Side-chain swaps in a minibinder against a Nocardia nuclear transport factor 2 family protein

The target was a nuclear transport factor 2 family protein from Nocardia, or possibly one domain of it. Its site consisted mainly of β-strands and adjoining loops, with aromatic, aliphatic and charged side chains.

Target sequence: MTIDDIVYVWICARLDADGGPVVDLFQSDPWEGDDGDGIVGRTIESWWESLSFDGITPAEPGALVDITAVDDLLRVCGYQRLNDWITRTGRSGQTVHSADGQIRIEDIR

Starting minibinder, 89 residues: PPNKKVRVDILMLQDKKTGKITLGENVVLPPDESVPISDSVEEAVKEGPKLIIVTKDVTKESLDKFLKFVEGYSPEVAKEVKEEIEKEL

Co-folded model of the target and the binder:
């Protein structure tokens, strides 16, 4: 195993969850389809870790957590987001944001 | 102008015990809009089924090839998503 090994993750952020904002990361195996067919995919193997805003002071007291705050949290924790957020609304009205991401093994806390 | 393009994000769940693949949520993403997703998909990922997510910008021209690709995972999933994607094209 080389020092430059990468762990790929799938990022699932729910900012309006009942218990407060949740960022779940799952170990993933991203792939692309053949010859520029425009198909991209990932197989998600297992939960990797969950990130918490509890240790992060908001810019102002009572400030809402938004998707840019998730990018800051990811960066502080060593993660790089690899593509655009895809935003979805669940049947219960919860908003789900997802994207592919990575972290170098040497940067794992 | 080219045919209408819709972004499709297909979430499939593979039962680790049986290997059977089912549709977790059929998600067609119109440009710049959000669409429903099942809350059960996130719970399934936490509890350990394999989740396979496939994304493509689909047109009427590319639909049949894309459905054949999905059929490789599950003919049943391909059948389910075909109707939803056609509604948006």
């Amino acid at each position: 195993m080389t020092i430059d090994d990468i762990v790929y993750v799938w990022i699932c952020a729910r900012l309006d969850a009942d218990g407060g904002p949740v960022v779940d990361l799952f170990q993933s195996d991203p792939w692309e389809g053949d010859d520029g067919d425009g198909i991209v995919g990932r197989t998600i193997e297992s939960w990797w870790e969950s990130l918490s805003f509890d240790g992060i002071t908001p810019a102002e007291p009572g400030a809402l957590v938004d998707i840019t705050a998730v990018d800051d949290l990811l960066r502080v924790c060593g993660y790089q987001r690899l593509n655009d957020w895809i935003t979805r609304t669940g049947r219960s009205g919860q908003t789900v944001h997802s994207a592919d991401g990575q972290i170098r093994i040497e940067d794992i806390r | 102008p080219p045919n209408k393009k819709v972004r499709v994000d297909i979430l499939m769940l593979q039962d680790k015990k049986t290997g059977k693949i089912t549709l977790g949520e059929n998600v067609v993403l119109p440009p710049d809009e959000s669409v429903p997703i099942s809350d059960s998909v996130e719970e399934a990922v936490k509890e350990g089924p394999k989740l396979i997510i496939v994304t493509k910008d689909v047109t009427k021209e590319s639909l049949d090839k894309f459905l054949k690709f999905v059929e490789g995972y599950s003919p049943e999933v391909a059948k389910e998503v075909k109707e939803e994607i056609e509604k948006e094209l």

Initially, binder strand 3 paired with the target strand running from Val40 to Ile44. Binder helix 2 lay against target Trp31 and Ile39, helix 1 met target Arg14 and Phe26, and strand 1 and a loop engaged target Arg88. All structures and outcomes were computed rather than measured, so each verdict on binding was a prediction from a modelled interface.

Step 1. For p.Val41Tyr in helix 1 with p.Lys65Arg in helix 2, predicted binding became much better, and both swaps were carried forward. Binder Lys65 had made no steady contact, whereas arginine lay against target Asp34 and formed a salt bridge with Asp35, plausibly suiting that acidic loop. Binder position 41 had no lasting contact before or after. The pose shifted, and binder Ser34 and Val35 gained hydrogen bonds to the target backbone around Thr87 and Thr89, while strand 3 gave up some contact with target Trp31 and Arg42. Neither swap could be credited alone.

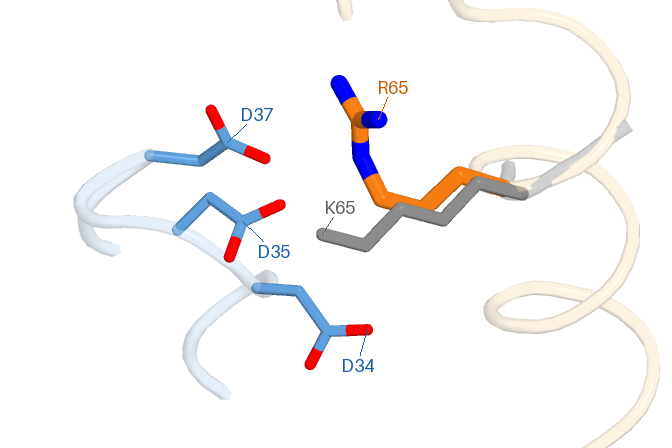
The p.Lys65Arg swap, with the old binder laid onto the new pose, showing the old side chain in gray, the new in orange, and target Asp34, Asp35 and Asp37 in blue. Here and below, any dashes link polar atoms that lie close in one sampled model; only those that persist from model to model count as bonds in the text.

Step 2. The p.Lys50Tyr variant's computed affinity was far lower than that of the best design so far. This strand 3 lysine had rested on target Thr43 and paired with Glu45, but tyrosine only grazed Thr43 and Ile44. The pose moved and the binder loop lost hydrogen bonds, perhaps following the loss of the salt bridge.

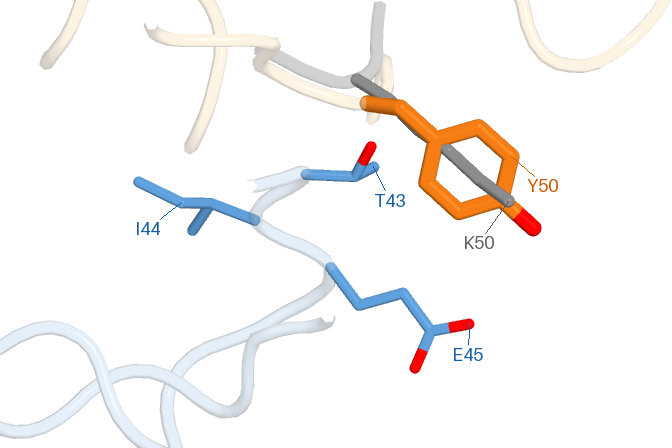
The p.Lys50Tyr swap beside target Thr43, Ile44 and Glu45.

Step 3. Against the target, p.Thr55Ile made for a much worse predicted binder. Binder Thr55, in strand 3, had shared a backbone hydrogen bond with target Val40, touched Ile86 and hydrogen-bonded to Arg88. Isoleucine merely brushed target Ile44 in a different pose, suggesting that a larger, nonpolar side chain fitted the original arrangement poorly.

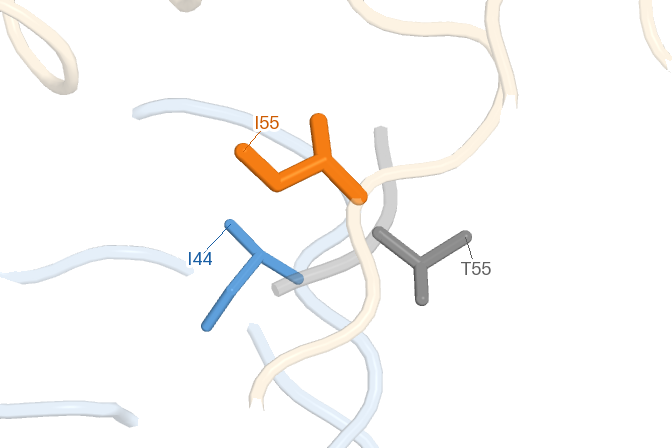
The p.Thr55Ile swap and target Ile44, with the old binder laid onto the new pose.

Step 4. In the variant carrying p.Ile37Leu and p.Glu42Tyr, the modelled interaction was greatly weakened. In the binder loop, leucine kept the contacts with target Arg88 and Thr89 but not Val96. In helix 1, glutamate had skimmed target Arg14 and Val96, and tyrosine found no stable partner. Altered branching in the loop may have mattered, but the swaps were not separated.

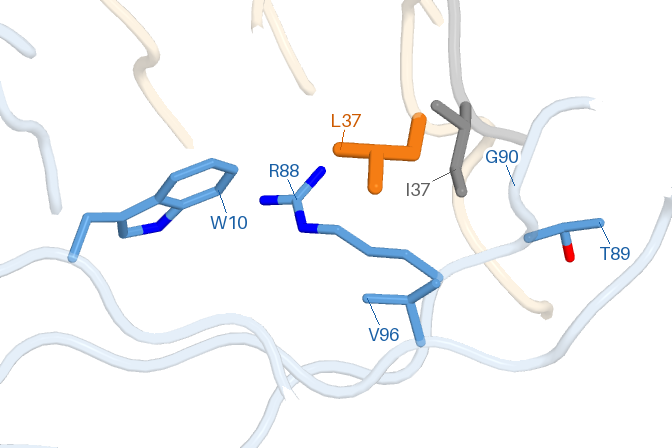
The p.Ile37Leu swap among target Trp10, Arg88, Thr89, Gly90 and Val96.

Step 5. For p.Tyr73Asp, the predicted binding outlook was strongly negative. The helix 2 tyrosine had leaned on target Trp31, whereas aspartate held no steady contact. The pose shifted and binder Ser34 lost its hydrogen bonds to the target. A short, charged side chain was probably a poor partner for the indole ring.

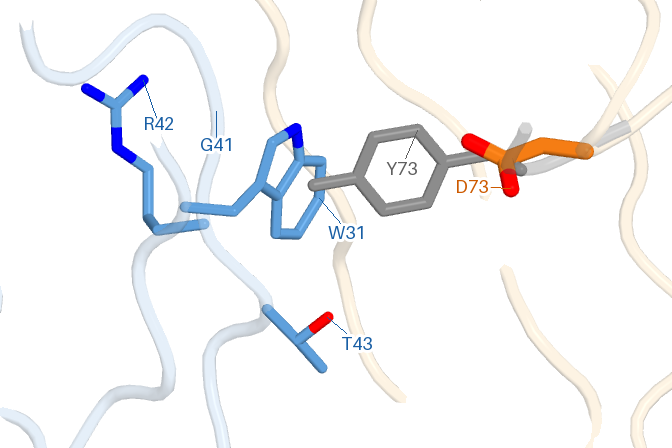
The p.Tyr73Asp swap near target Trp31, Gly41, Arg42 and Thr43.

Step 6. It seemed from the model that p.Lys50Thr and p.Ile52Tyr, placed in the best design so far, were highly unfavorable to binding. In strand 3, Thr50 lacked the salt bridge to target Glu45 and scarcely reached target Thr43 and Ile44, while binder Tyr52 still met Thr43 as isoleucine had. Together with step 2, this pointed toward the missing lysine, without clearing the second swap.

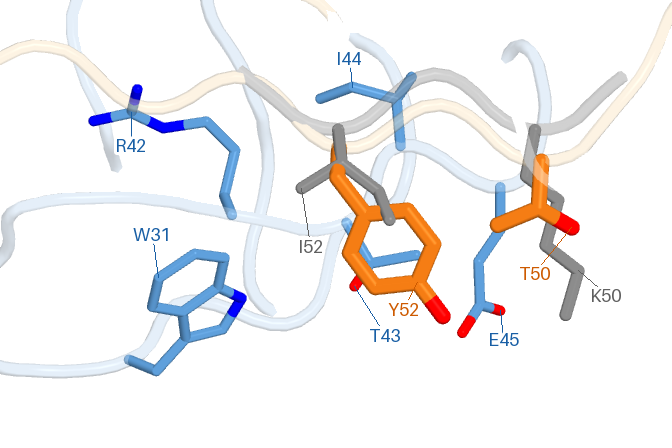
The p.Lys50Thr and p.Ile52Tyr swaps with target Trp31 and Arg42 to Glu45.

Step 7. With p.Arg65Gln and p.Phe69Trp, both in helix 2, predicted binding became much worse. Glutamine hydrogen-bonded to target Asp34 but could not keep the salt bridge to Asp35. Binder Phe69 had covered target Trp31, Gly33, Val40 and Gly41, whereas the bulkier tryptophan retained only Trp31. Gains elsewhere, including a salt bridge from binder Glu25 to target Arg91, apparently did not compensate.

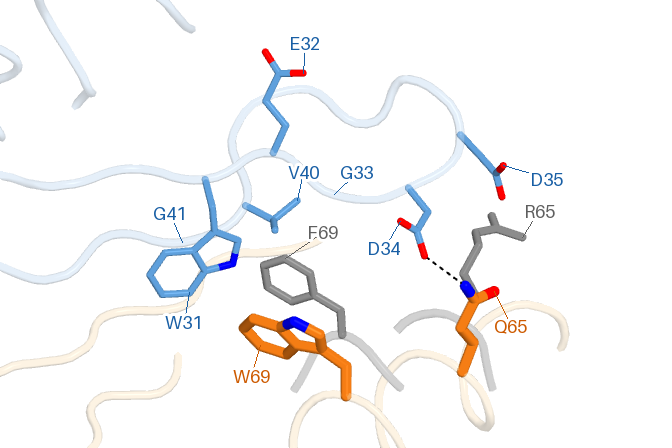
The p.Phe69Trp and p.Arg65Gln swaps with target Trp31 to Asp35, Val40 and Gly41.

Step 8. The p.Tyr73His variant's expected affinity was far below that of the best design so far. Tyrosine had contacted target Trp31, but the variant could not be placed reliably, so no new contacts were available to explain the result.

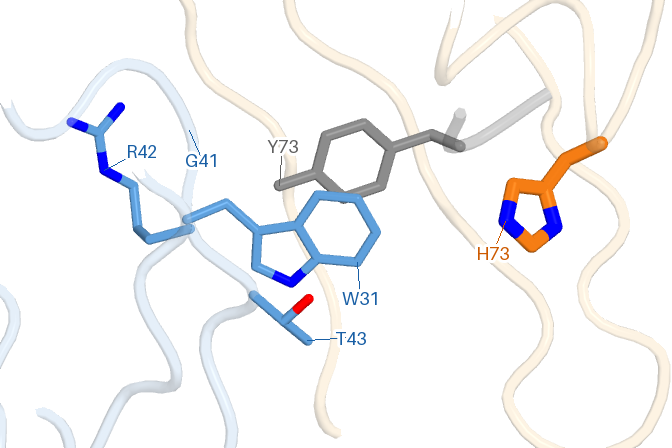
The p.Tyr73His variant laid onto the earlier design's pose, with target Trp31 and Gly41 to Thr43.

Step 9. Against the target, p.Arg65His with p.Phe69Gln made for a worse predicted binder. Histidine touched and hydrogen-bonded to target Asp34 without the bridge to Asp35, and glutamine only grazed target Gly33 and Asp34. Binder Ile52 and Val54 gained contact with target Trp31, perhaps partly replacing the lost phenyl ring.

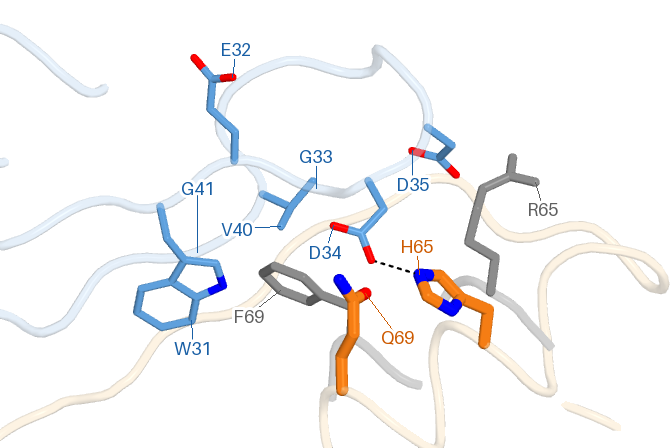
The p.Phe69Gln and p.Arg65His swaps with target Trp31 to Asp35, Val40 and Gly41.

Step 10. In the p.Tyr73Phe variant, the computed interaction was weakened. The ring still lay against target Trp31, although binder Phe69 lost contact with target Gly33. Because only a hydroxyl had been removed, tyrosine seemed to contribute more than aromatic surface.

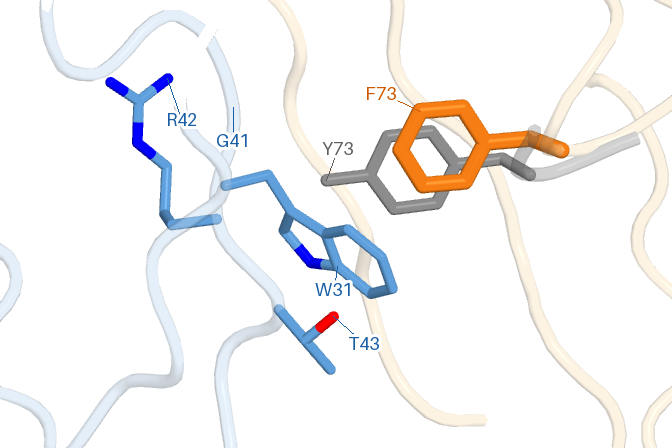
The p.Tyr73Phe swap near target Trp31 and Gly41 to Thr43.

Step 11. For p.Glu42Gln with p.Ile52Leu, the modelled binding outlook was negative. Binder position 42 exchanged faint contacts with target Arg14 and Val96 for packing against Phe26, and binder position 52 moved from target Thr43 to Trp31. Binder Ser34 lost its hydrogen bonds to target Thr89, a possible cost that could not be assigned to either swap.

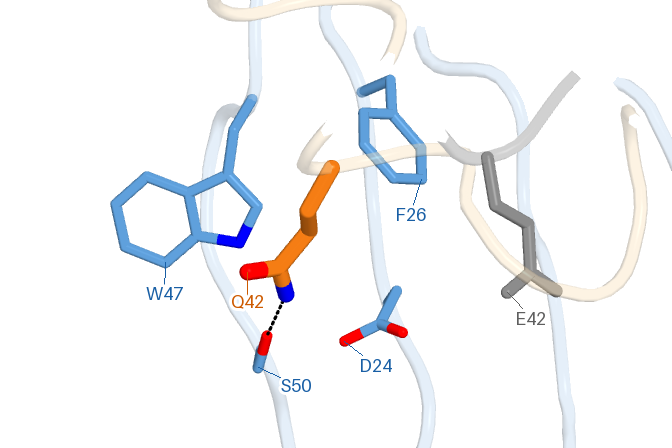
The p.Glu42Gln swap with target Asp24, Phe26, Trp47 and Ser50, the old binder laid onto the new pose.

Step 12. It seemed that p.Tyr73Trp was very unfavorable to predicted binding. Tryptophan kept the contact with target Trp31, but binder Arg65 and Phe69 no longer nestled against target Asp34 and Gly33, respectively. Despite some gains elsewhere, the larger ring may have disturbed the seating of helix 2.

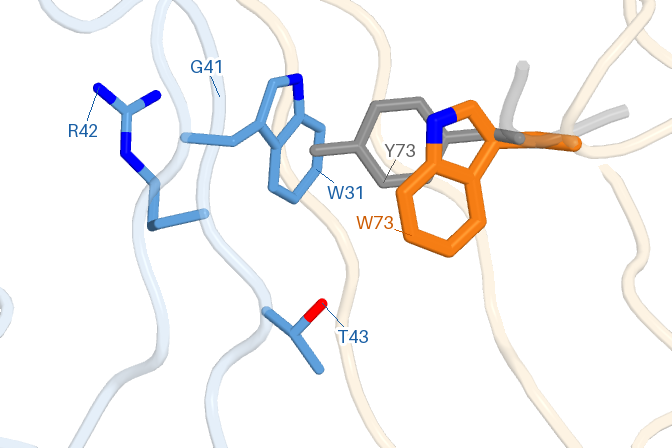
The p.Tyr73Trp swap near target Trp31 and Gly41 to Thr43.

Step 13. When it came to p.Lys56Arg with p.Phe69Ile, computed binding became much worse. In strand 3, arginine preserved lysine's salt bridge to target Asp37 but not its contact with Val40. Binder Ile69 reached only target Val40, giving up Trp31, Gly33 and Gly41. Reduced packing at either position could have been responsible.

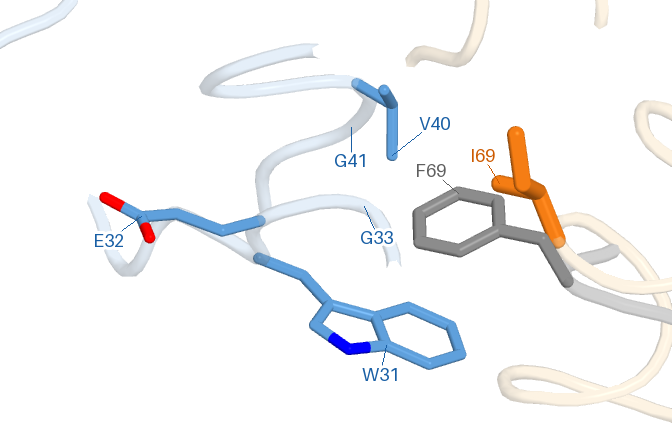
The p.Phe69Ile swap with target Trp31 to Gly33, Val40 and Gly41.

Step 14. The p.Leu51Asn variant's predicted affinity was much lower than that of the best design so far. This strand 3 leucine had met target Ile44 through both backbone hydrogen bonding and packing. No dependable pose emerged with asparagine, so the need for a hydrophobic partner remained an inference.

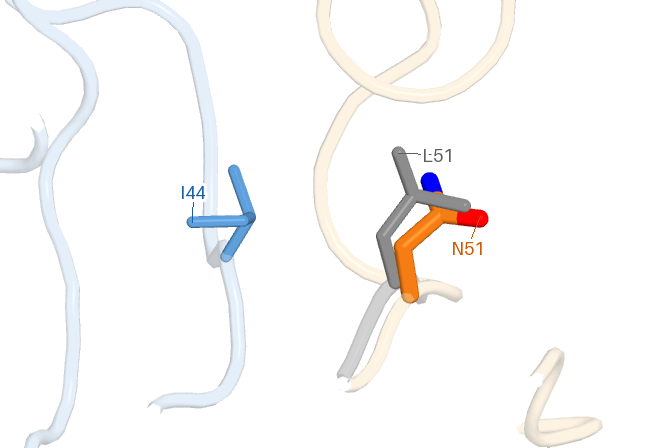
The p.Leu51Asn swap beside target Ile44.

Step 15. Against the target, p.Asp9Glu made for a better predicted binder, and the swap was carried forward. Both acids formed a salt bridge from strand 1 to target Arg88. Binder Thr55 lost its hydrogen bond to that arginine, and binder Tyr73 gained contact with target Gly41. Glutamate's extra reach may have eased the charge pairing, though the contacts did not establish this.

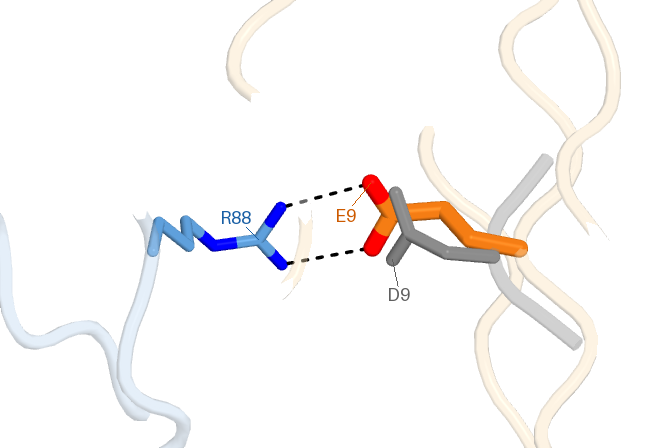
The p.Asp9Glu swap beside target Arg88.

Step 16. In the variant with p.Thr55Trp and p.Phe66Val, the modelled interaction was greatly weakened. Binder Thr55 had engaged target Val40 and Ile86, while Phe66 in binder helix 2 had only skimmed Val40. The variant's placement was uncertain. Excess bulk at position 55 would agree with step 3, but the valine could also have contributed.

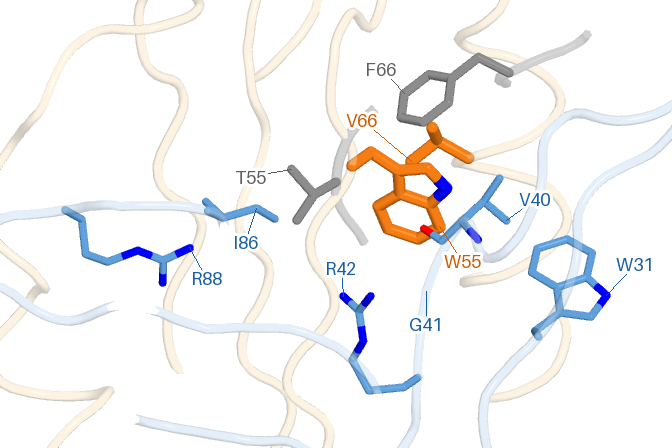
The p.Thr55Trp and p.Phe66Val swaps with target Trp31, Val40 to Arg42, Ile86 and Arg88.

Step 17. For p.Ile53Ala, the computed binding outlook was strongly negative. Alanine preserved the hydrogen bonds from the strand 3 backbone to target Arg42 but lost isoleucine's packing against Trp10 and Ile44, and binder helix 2 also shed contacts. Strand pairing apparently needed hydrophobic support.

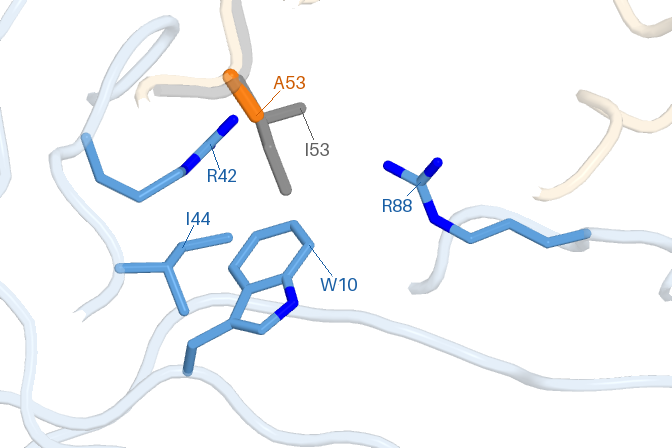
The p.Ile53Ala swap among target Trp10, Arg42, Ile44 and Arg88.

The best design overall came from step 15 and carried p.Asp9Glu, p.Val41Tyr and p.Lys65Arg. It was predicted to bind far better than the start, with a confidently modelled interface.

Final sequence: PPNKKVRVEILMLQDKKTGKITLGENVVLPPDESVPISDSYEEAVKEGPKLIIVTKDVTKESLDRFLKFVEGYSPEVAKEVKEEIEKEL

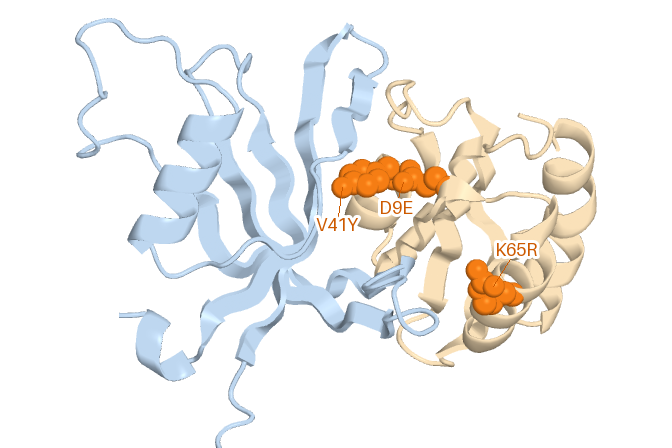
The whole final complex, with the target pale blue, the binder pale orange and side chains that differ from the start as orange spheres.

The predictions favored a binder whose strand 3 paired with target Val40 to Ile44. On that binder strand, they preferred hydrophobic Leu51 against target Ile44, Ile53 against target Trp10 and Ile44, positive Lys50 opposite target Glu45, and small, polar Thr55. In helix 2, they favored binder Phe69 across target Trp31 and the nearby glycines, and binder Tyr73, which in the final model both touched Trp31 and hydrogen-bonded to the backbone of target Arg42.

Around this core, the models preferred glutamate to aspartate at binder position 9, facing target Arg88, and a loop in which binder Ser34, Val35 and Ile37 hydrogen-bonded along target Thr87 to Thr89. Binder Arg65, beside the target's acidic loop, and binder Tyr41, ultimately hydrogen-bonded to target Trp10, were supported only as a pair. The predictions argued against removing the binder's charge at position 50, making 51 polar, shrinking 53, enlarging 55 or replacing Tyr73, even with another aromatic residue. Replacements of binder Phe69 also fared poorly, although each came with a second swap.